Minibinder edits against a Mor transcription activator domain protein

The target was a Mor transcription activator domain protein from Neisseriales.

Target sequence: MKLDDVTELLPESIQEIAHLIGYPAALALVTTFGGTTLAVAMAVTDKGVANFQYLAEAIGQREAEILTRHYGGDVLYIPRCYTALQELRDRELCRRFDELNAEHSANWTVQQLALHYKLADRTVWRILKRPSRLAVPEQPALF

Starting binder sequence: DEELERRMMSAIIEMIISVLDVIDDYYGSDGPDSPEGRRRFPEEVRRIMRRFREPFREFREELEQ

A model of the two together, with the target as the first chain:
Amino acid sequence: MKLDDVTELLPESIQEIAHLIGYPAALALVTTFGGTTLAVAMAVTDKGVANFQYLAEAIGQREAEILTRHYGGDVLYIPRCYTALQELRDRELCRRFDELNAEHSANWTVQQLALHYKLADRTVWRILKRPSRLAVPEQPALF
Amino acid sequence: DEELERRMMSAIIEMIISVLDVIDDYYGSDGPDSPEGRRRFPEEVRRIMRRFREPFREFREELEQ
Repeated sequence: MKLDDVTELLPESIQEIAHLIGYPAALALVTTFGGTTLAVAMAVTDKGVANFQYLAEAIGQREAEILTRHYGGDVLYIPRCYTALQELRDRELCRRFDELNAEHSANWTVQQLALHYKLADRTVWRILKRPSRLAVPEQPALF
Repeated sequence: DEELERRMMSAIIEMIISVLDVIDDYYGSDGPDSPEGRRRFPEEVRRIMRRFREPFREFREELEQ
């Protein structure tokens, strides 16, 4: 899997944020605030300072400063990215399976992947047996 | 630089693995209904972010020279 695949699967707003503050802080932001609206306060009032400190604790001081400089005074919707993160993980898991299974048994390989990815063996098998499901929601609303 | 991109991608995936583990543990249990679970969740996210901060700082330096 290439870095372009990551940028394809993540919402554009998160891609912009990751470009500004890096992937670790962007992932922490999404994980902490996903599905919520984040007020990016200018730290000029007591409430603004508290909001900034809360953000900085979640994503880092430097990263919060960068985000505040870029979006200060705005309200950001932070999309929930759980499905995209799962798909990125699952794609790389499948790639690693093909790589390892070329030199090791499938059962051994699944066990190693389960330990590394912190998944149950049955979950790894389920991921490996899934047809590709990266269809953009191409279905119009059902009628 | 293809080698740098590969290392960055590997680090991104490792962080995603860690984040999903924390998310799955939290929502797959009574975490959201537990005061202790609600307190621990942001702490675990911060732990993961701090673990990966230095590697990505190093990647950024390599990109900028």

Nothing here rests on a binding experiment; every structure and outcome was computed.

The first step made two edits to the binder, Ile23→Met and Arg60→Ile, and was predicted to weaken binding greatly. In the binder's first helix, Met23 kept the isoleucine's contacts with target Thr31 and Tyr82 and also reached Leu85. In the second helix, Ile60 removed a positive charge from beside target Arg62 but found no stable partner. Binder Ile13 lost target Leu88, though these shifts hardly explained so large a decline. The starting design remained the incumbent.

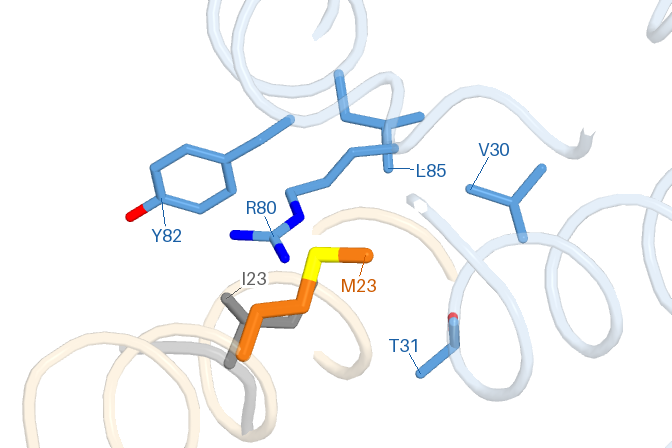
Ile23→Met near target Thr31, Tyr82 and Leu85, with the old side chain gray, the new one orange and target residues blue. In every panel, a dashed line is a polar contact in that particular model; the discussion ignores those that don't recur across predictions.

With Met15→Gly and Phe52→Gln, the modelled interface deteriorated sharply, and the binder could no longer be placed reliably. Met15 had lain against target Pro24 and Leu27, and Phe52 against Pro24 from the other helix. Both edits took hydrophobic surface away from this patch, and glycine also tends to destabilize a helix, so either could have been responsible.

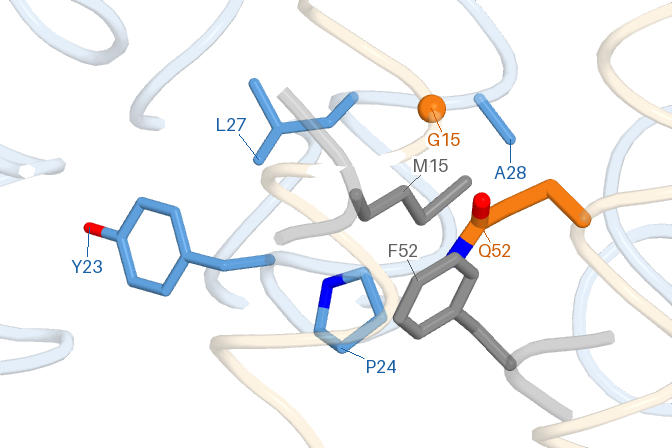
Met15→Gly and Phe52→Gln beside target Tyr23, Pro24, Leu27 and Ala28.

Val45→Gln and Phe56→Leu, both in the second helix, were predicted to weaken binding severely. No dependable binding arrangement emerged. In the incumbent, Val45 met target Ala28 and Thr31, while Phe56 covered target Tyr23 and Pro24. Glutamine may have been too polar for the first site, or leucine a poor substitute for a flat ring at the second.

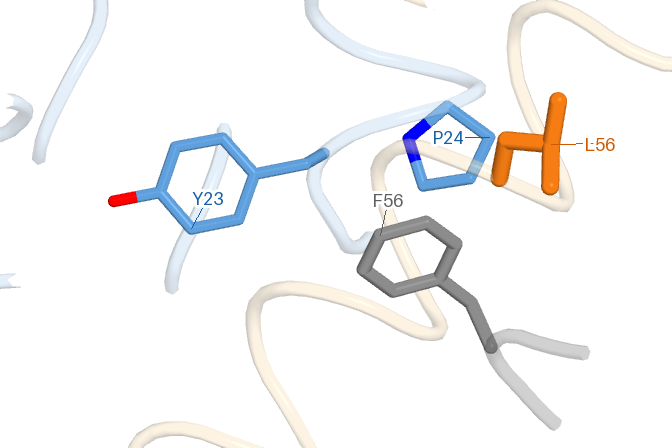
Phe56→Leu, overlaid on the earlier design's pose, near target Tyr23 and Pro24.

The next step paired Ile23→Met with Arg46→Trp. The modelled interface deteriorated greatly, leaving the binder's position uncertain. Arg46 had rested against target Glu57 and Ala58, where a flexible, positive side chain plausibly fitted better than a bulky ring. Met23 had still allowed a defined complex in the first step, which cast some suspicion on the tryptophan.

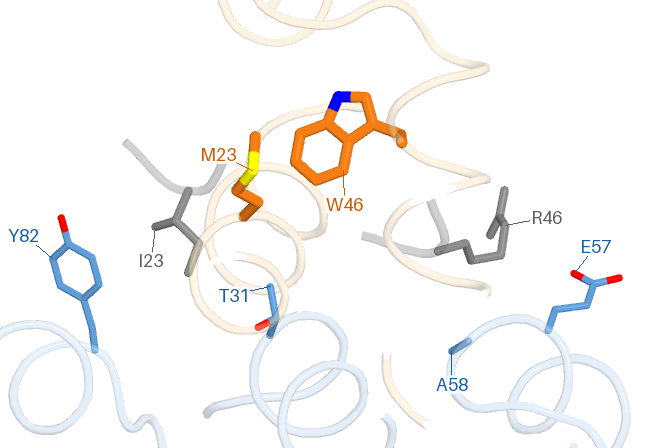
Ile23→Met and Arg46→Trp, overlaid on the earlier design's pose, with target Thr31, Tyr82, Glu57 and Ala58.

For Arg46→Gln with Arg53→Leu, the prediction was much weaker binding. Gln46 gave up target Glu57 and only grazed Tyr54 and Ala58. Leu53 brushed target Pro24, Ala58 and Ile59, little more than the arginine's glancing contact with Gly60. The first helix loosened too, as binder Ile12, Met15 and Ile23 parted from target Tyr23, Pro24 and Thr31, respectively.

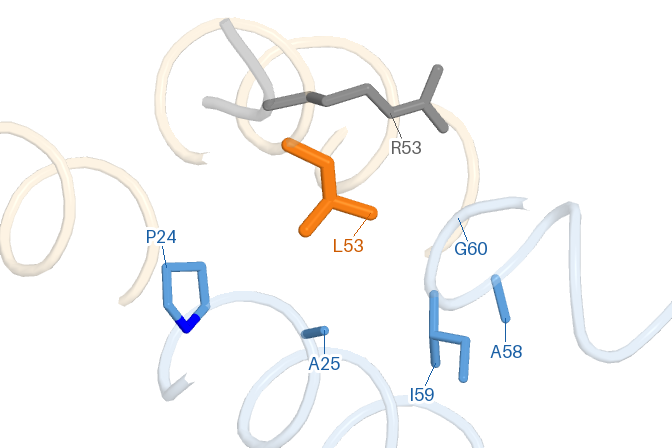
Arg53→Leu near target Pro24, Ala58, Ile59 and Gly60.

Asp21→Asn and Val45→Asn made the modelled interface deteriorate substantially. Neutral Asn21 could not keep the aspartate's salt bridge to target Lys118. Asn45 traded the valine's packing against target Ala28 and Thr31 for hydrogen bonds to Thr31 and Thr32, and binder Asp33 gained a salt bridge to target Arg80. The new polar contacts apparently did not make up for what was lost.

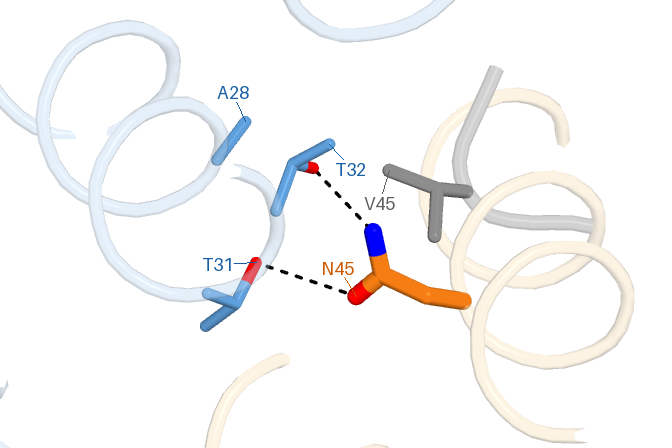
Val45→Asn beside target Ala28, Thr31 and Thr32.

Introducing Met9→Trp and Ser10→Asp was predicted to weaken binding. Trp9 retained target Met1, Leu3 and Val6 and exchanged Lys2 for Tyr23, while binder Ile12 lost its own contact with that tyrosine. Ser10 had only skimmed target Arg96, and Asp10 put a negative charge near target Glu92. Crowding by the ring and charge repulsion were both plausible causes.

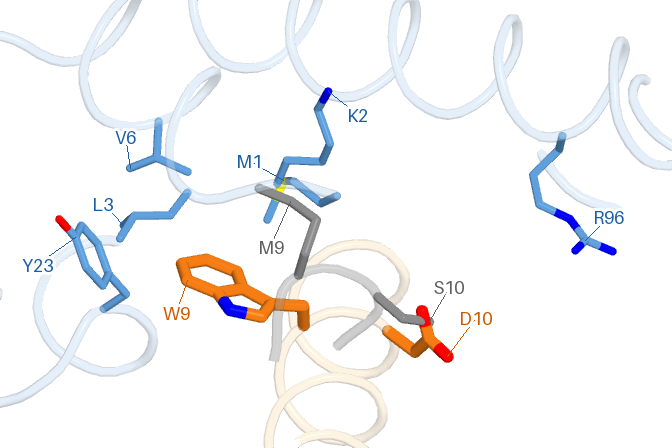
Met9→Trp and Ser10→Asp with target Met1, Leu3, Val6, Tyr23 and Arg96.

The modelled interface under Glu5→Arg and Phe56→Met deteriorated. Glu5 had leaned on target Leu3 and accepted a hydrogen bond from its backbone, which an arginine side chain cannot do, and Arg5 made no lasting contact. Met56 still reached target Tyr23 and Pro24, but binder Phe52 slipped off Pro24, perhaps for want of the neighboring ring.

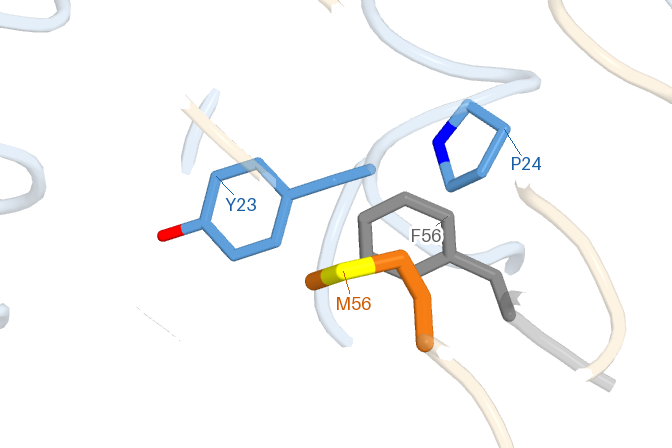
Phe56→Met near target Tyr23 and Pro24.

Val45→Ile with Arg60→Lys left predicted binding about the same. Ile45 sat against target Ala28 and Thr31 as valine had, suggesting room for a slightly larger branched, nonpolar side chain. Lys60 was clear of target Arg62 but had no regular partner. Binder Arg46 gained a hydrogen bond to the backbone of target Glu57, while binder Glu14 lost its salt bridge to target Arg96. The starting design was still the incumbent.

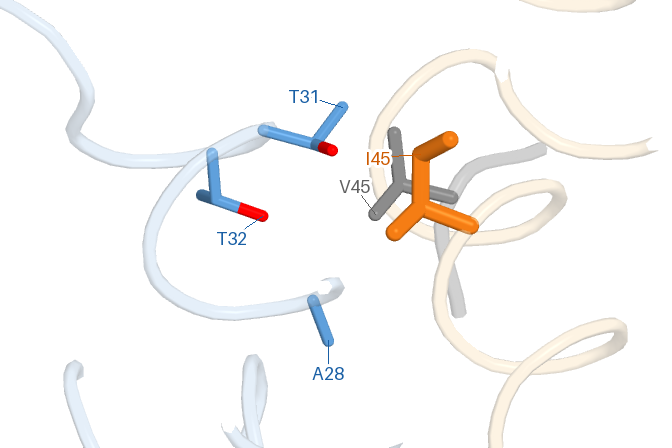
Val45→Ile beside target Ala28, Thr31 and Thr32.

Pro35→Glu and Pro42→Arg, both in the second helix, were predicted to strengthen binding. Neither proline had engaged the target; Glu35 did not either, and Arg42 merely brushed target Tyr54. In the first helix, binder Ile12 and Ile16 gained target Met1, Ile13 exchanged target Leu88 for Arg89, and Met9 lost target Val6. Proline lacks a backbone amide hydrogen, so its removal may have regularized the helix and reseated the binder. Both edits were carried forward in the new incumbent.

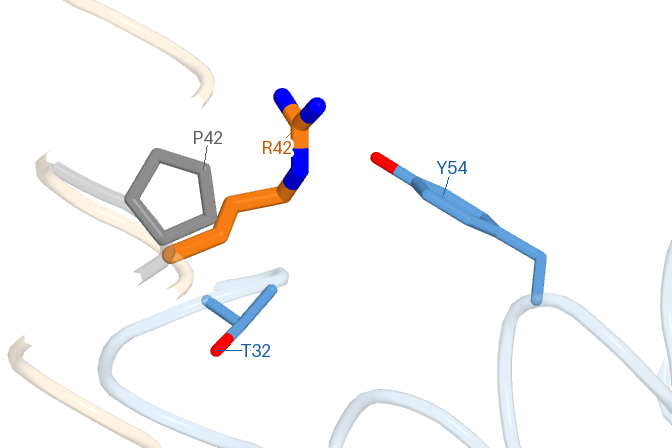
Pro42→Arg near target Thr32 and Tyr54.

When Met15→Ile and Tyr27→Phe were tried, the modelled interface deteriorated. Ile15 met target Pro24 and Leu27 just as methionine had, and neither ring at binder position 27 held a contact. However, binder Ile12 and Ile16 lost target Met1, and Ile13 returned from target Arg89 to Leu88. The stiffer, branched isoleucine may have shifted the helix back, though its effect was not isolated.

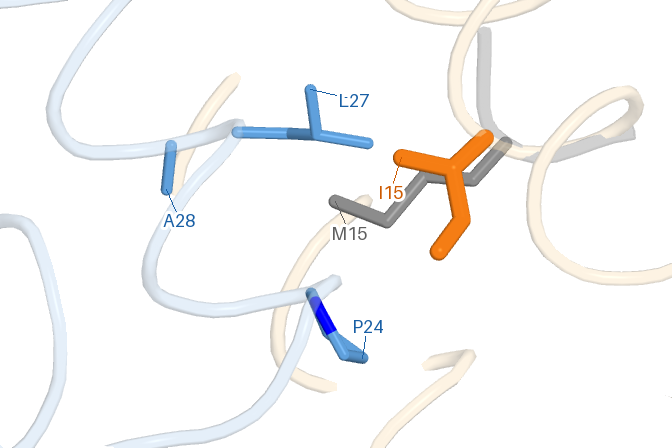
Met15→Ile beside target Pro24, Leu27 and Ala28.

Ile12→Phe and Met49→Ala produced no clear change in predicted binding. Ile12 had touched target Met1 and Tyr23, whereas the larger Phe12 left Met1 and spread across Leu3, Val6, Thr7, Tyr23 and Leu88. Ala49 kept target Pro24 but fell short of Ala25, Ala28 and Ile59, which methionine had reached. A gain at one site may have offset a loss at the other, and the incumbent stood.

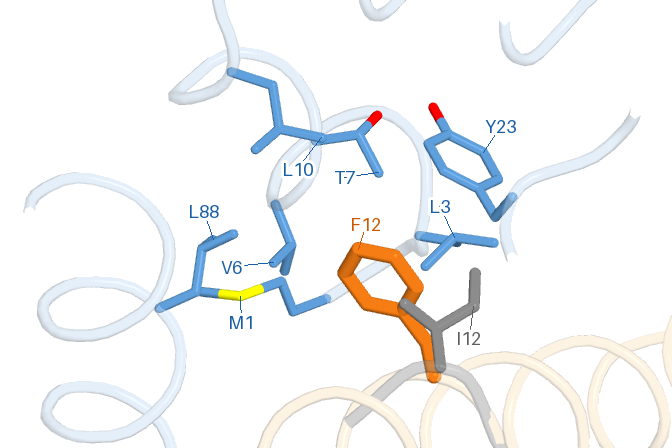
Ile12→Phe among target Met1, Leu3, Val6, Thr7, Tyr23 and Leu88.

A step combining Glu14→Phe and Ile17→Val was predicted to weaken binding drastically. The binder had no trustworthy placement on the target. Glu14 had formed a hydrogen bond with target His116, which phenylalanine cannot reproduce, and valine offered less surface than Ile17 had presented to target Tyr117.

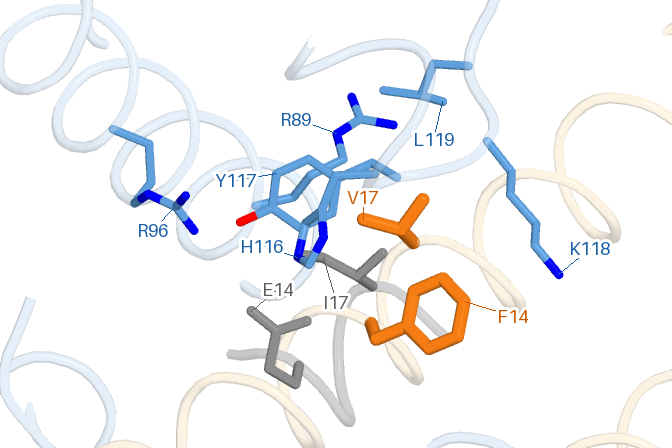
Glu14→Phe and Ile17→Val near target Arg96, His116 and Tyr117.

With Ile17→Val and Asp21→Glu, the modelled interface deteriorated. Val17 kept target Tyr117 and added Arg89, and Glu21 preserved the salt bridge to target Lys118. The cost may have lain nearby, as binder Glu14 lost its hydrogen bond to target His116 and Ile13 lost target Arg89. Since Val17 allowed a defined complex here, Phe14 looked the likelier cause of the preceding collapse.

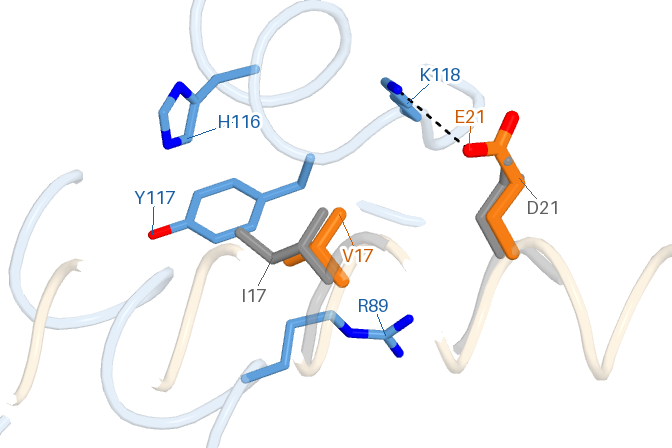
Ile17→Val and Asp21→Glu with target Arg89, His116, Tyr117 and Lys118.

Ile17→Lys together with Phe56→Ile was predicted to weaken binding by a wide margin, and no convincing complex formed. Lysine replaced the hydrophobic partner of target Tyr117 with a positive charge near target Arg89. Isoleucine removed the ring from target Tyr23 and Pro24. Either could have unsettled the interface.

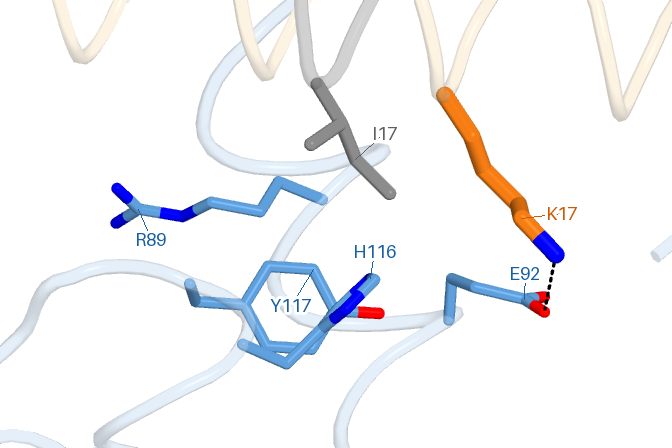
Ile17→Lys near target Arg89, Glu92, His116 and Tyr117.

After Val19→Phe and Phe52→Tyr, the modelled interface improved. Val19 had reached only target Thr31, while Phe19 extended over Leu27 and Ala28 as well, probably filling space the valine had left empty. Tyr52 kept the aromatic contact with target Pro24. Binder Met15 also gained target Tyr23, and binder Arg60 formed a hydrogen bond to the backbone of target His19. The contacts pointed toward Phe19, but neither edit was tested alone, and both entered the incumbent.

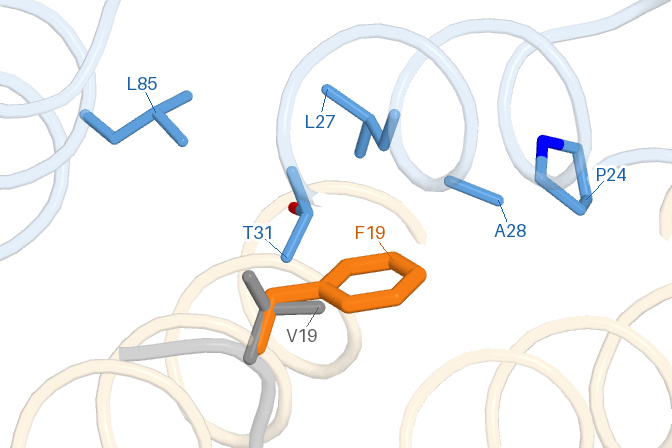
Val19→Phe against target Leu27, Ala28 and Thr31.

Glu5→Asp and Glu14→Trp were predicted to weaken binding heavily, with no reliable position found for the binder. Aspartate shortened the side chain that had rested on target Leu3, and tryptophan replaced the hydrogen-bond partner of target His116. Given the similar result with Phe14, a bulky ring seemed ill suited to this polar site.

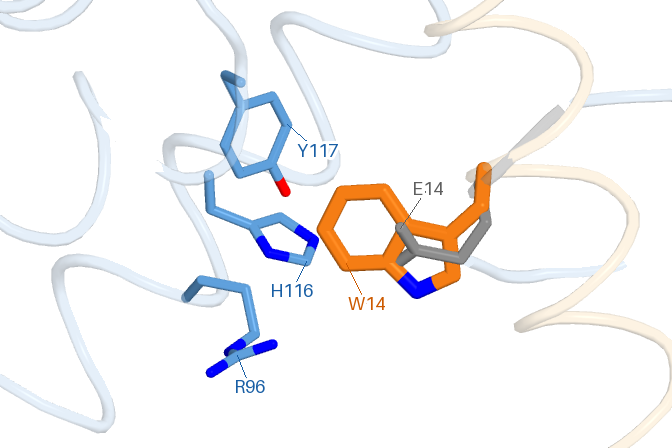
Glu14→Trp, overlaid on the earlier design's pose, near target Arg96, His116 and Tyr117.

The pair Glu14→Ser and Met49→Tyr made the modelled interface deteriorate. Ser14, probably too short, lost the hydrogen bond to target His116. Tyr49 kept target Pro24, Ala25 and Ile59, gave up Ala28, reached Gly60, and formed hydrogen bonds to Glu63 and the backbone of Ile59. Those additions did not rescue the pair, and binder Ile12 and Ile13 lost target Met1 and Arg89, respectively.

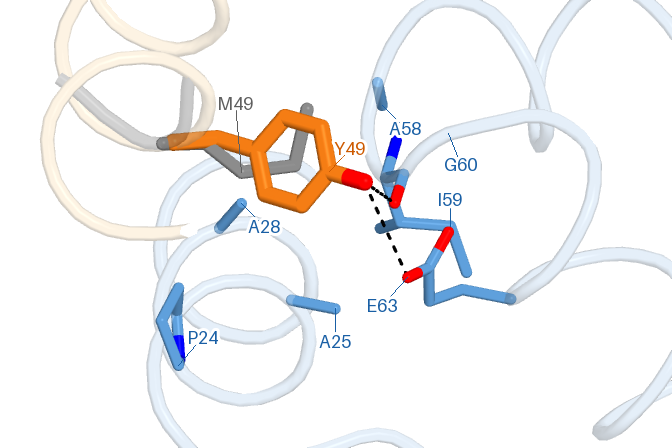
Met49→Tyr near target Pro24, Ala25, Ile59, Gly60 and Glu63.

For Ile13→Val with Tyr52→Met, weaker binding was predicted. The shorter Val13 retained target Met1 and Glu92 but no longer reached Arg89. Met52 still touched target Pro24, though without a ring to lay against it, and binder Arg60 lost its hydrogen bond to the backbone of target His19. Both edits may have thinned the packing, and neither was kept.

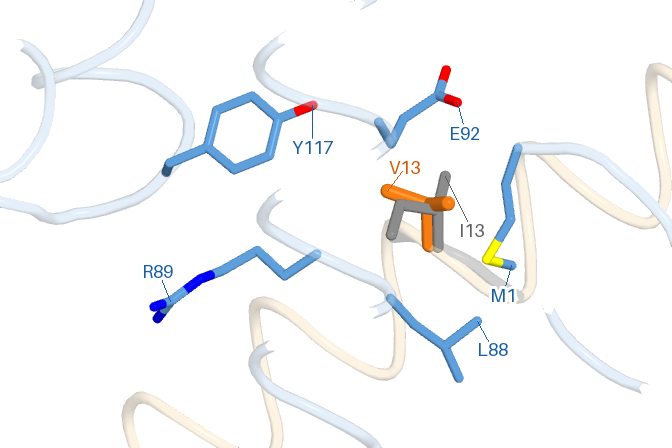
Ile13→Val with target Met1, Arg89 and Glu92.

The best design overall carried Pro35→Glu, Pro42→Arg, Val19→Phe and Phe52→Tyr. It was predicted to bind far more strongly than the starting design, and its interface was modelled with confidence.

Final binder sequence: DEELERRMMSAIIEMIISFLDVIDDYYGSDGPDSEEGRRRFREEVRRIMRRYREPFREFREELEQ

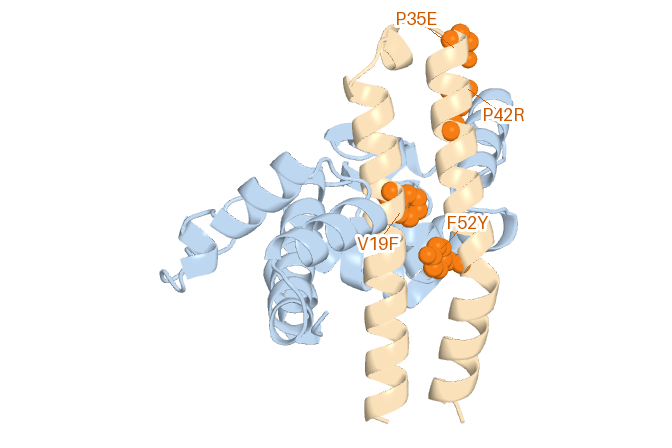
The final complex, with the target pale blue, the binder pale orange and side chains that differ from the start shown as orange spheres.

Because edits came in pairs, preferences at single positions remained inferences. The predictions favored broad hydrophobic cover of target Tyr23, Pro24, Leu27, Ala28 and Thr31. On the binder, this meant methionine at 15, phenylalanine at 19, a branched nonpolar residue at 45 and aromatic rings at 52 and 56, supported by Phe41 and Met49. Along the first helix, binder Met9, Ile12, Ile13, Ile16, Ile17, Leu20 and Ile23 supplied nonpolar surface to the region spanning target Met1, Leu3, Tyr82, Leu85, Leu88, Arg89 and Tyr117.

Around that core, the predictions favored keeping binder Glu5 by target Leu3, Glu14 by target His116, Asp21 by target Lys118 and Arg46 by target Glu57. Binder Asp24 and Arg60 added hydrogen bonds to target Tyr82 and the backbone of target His19, and replacing the prolines at binder positions 35 and 42 together was favored. The changes to avoid, on these predictions, were bulky rings at 14 or 46, polar residues at 45, glycine at 15, a smaller or charged side chain at 13 or 17, an acid at 10, and loss of the ring at 52 or 56.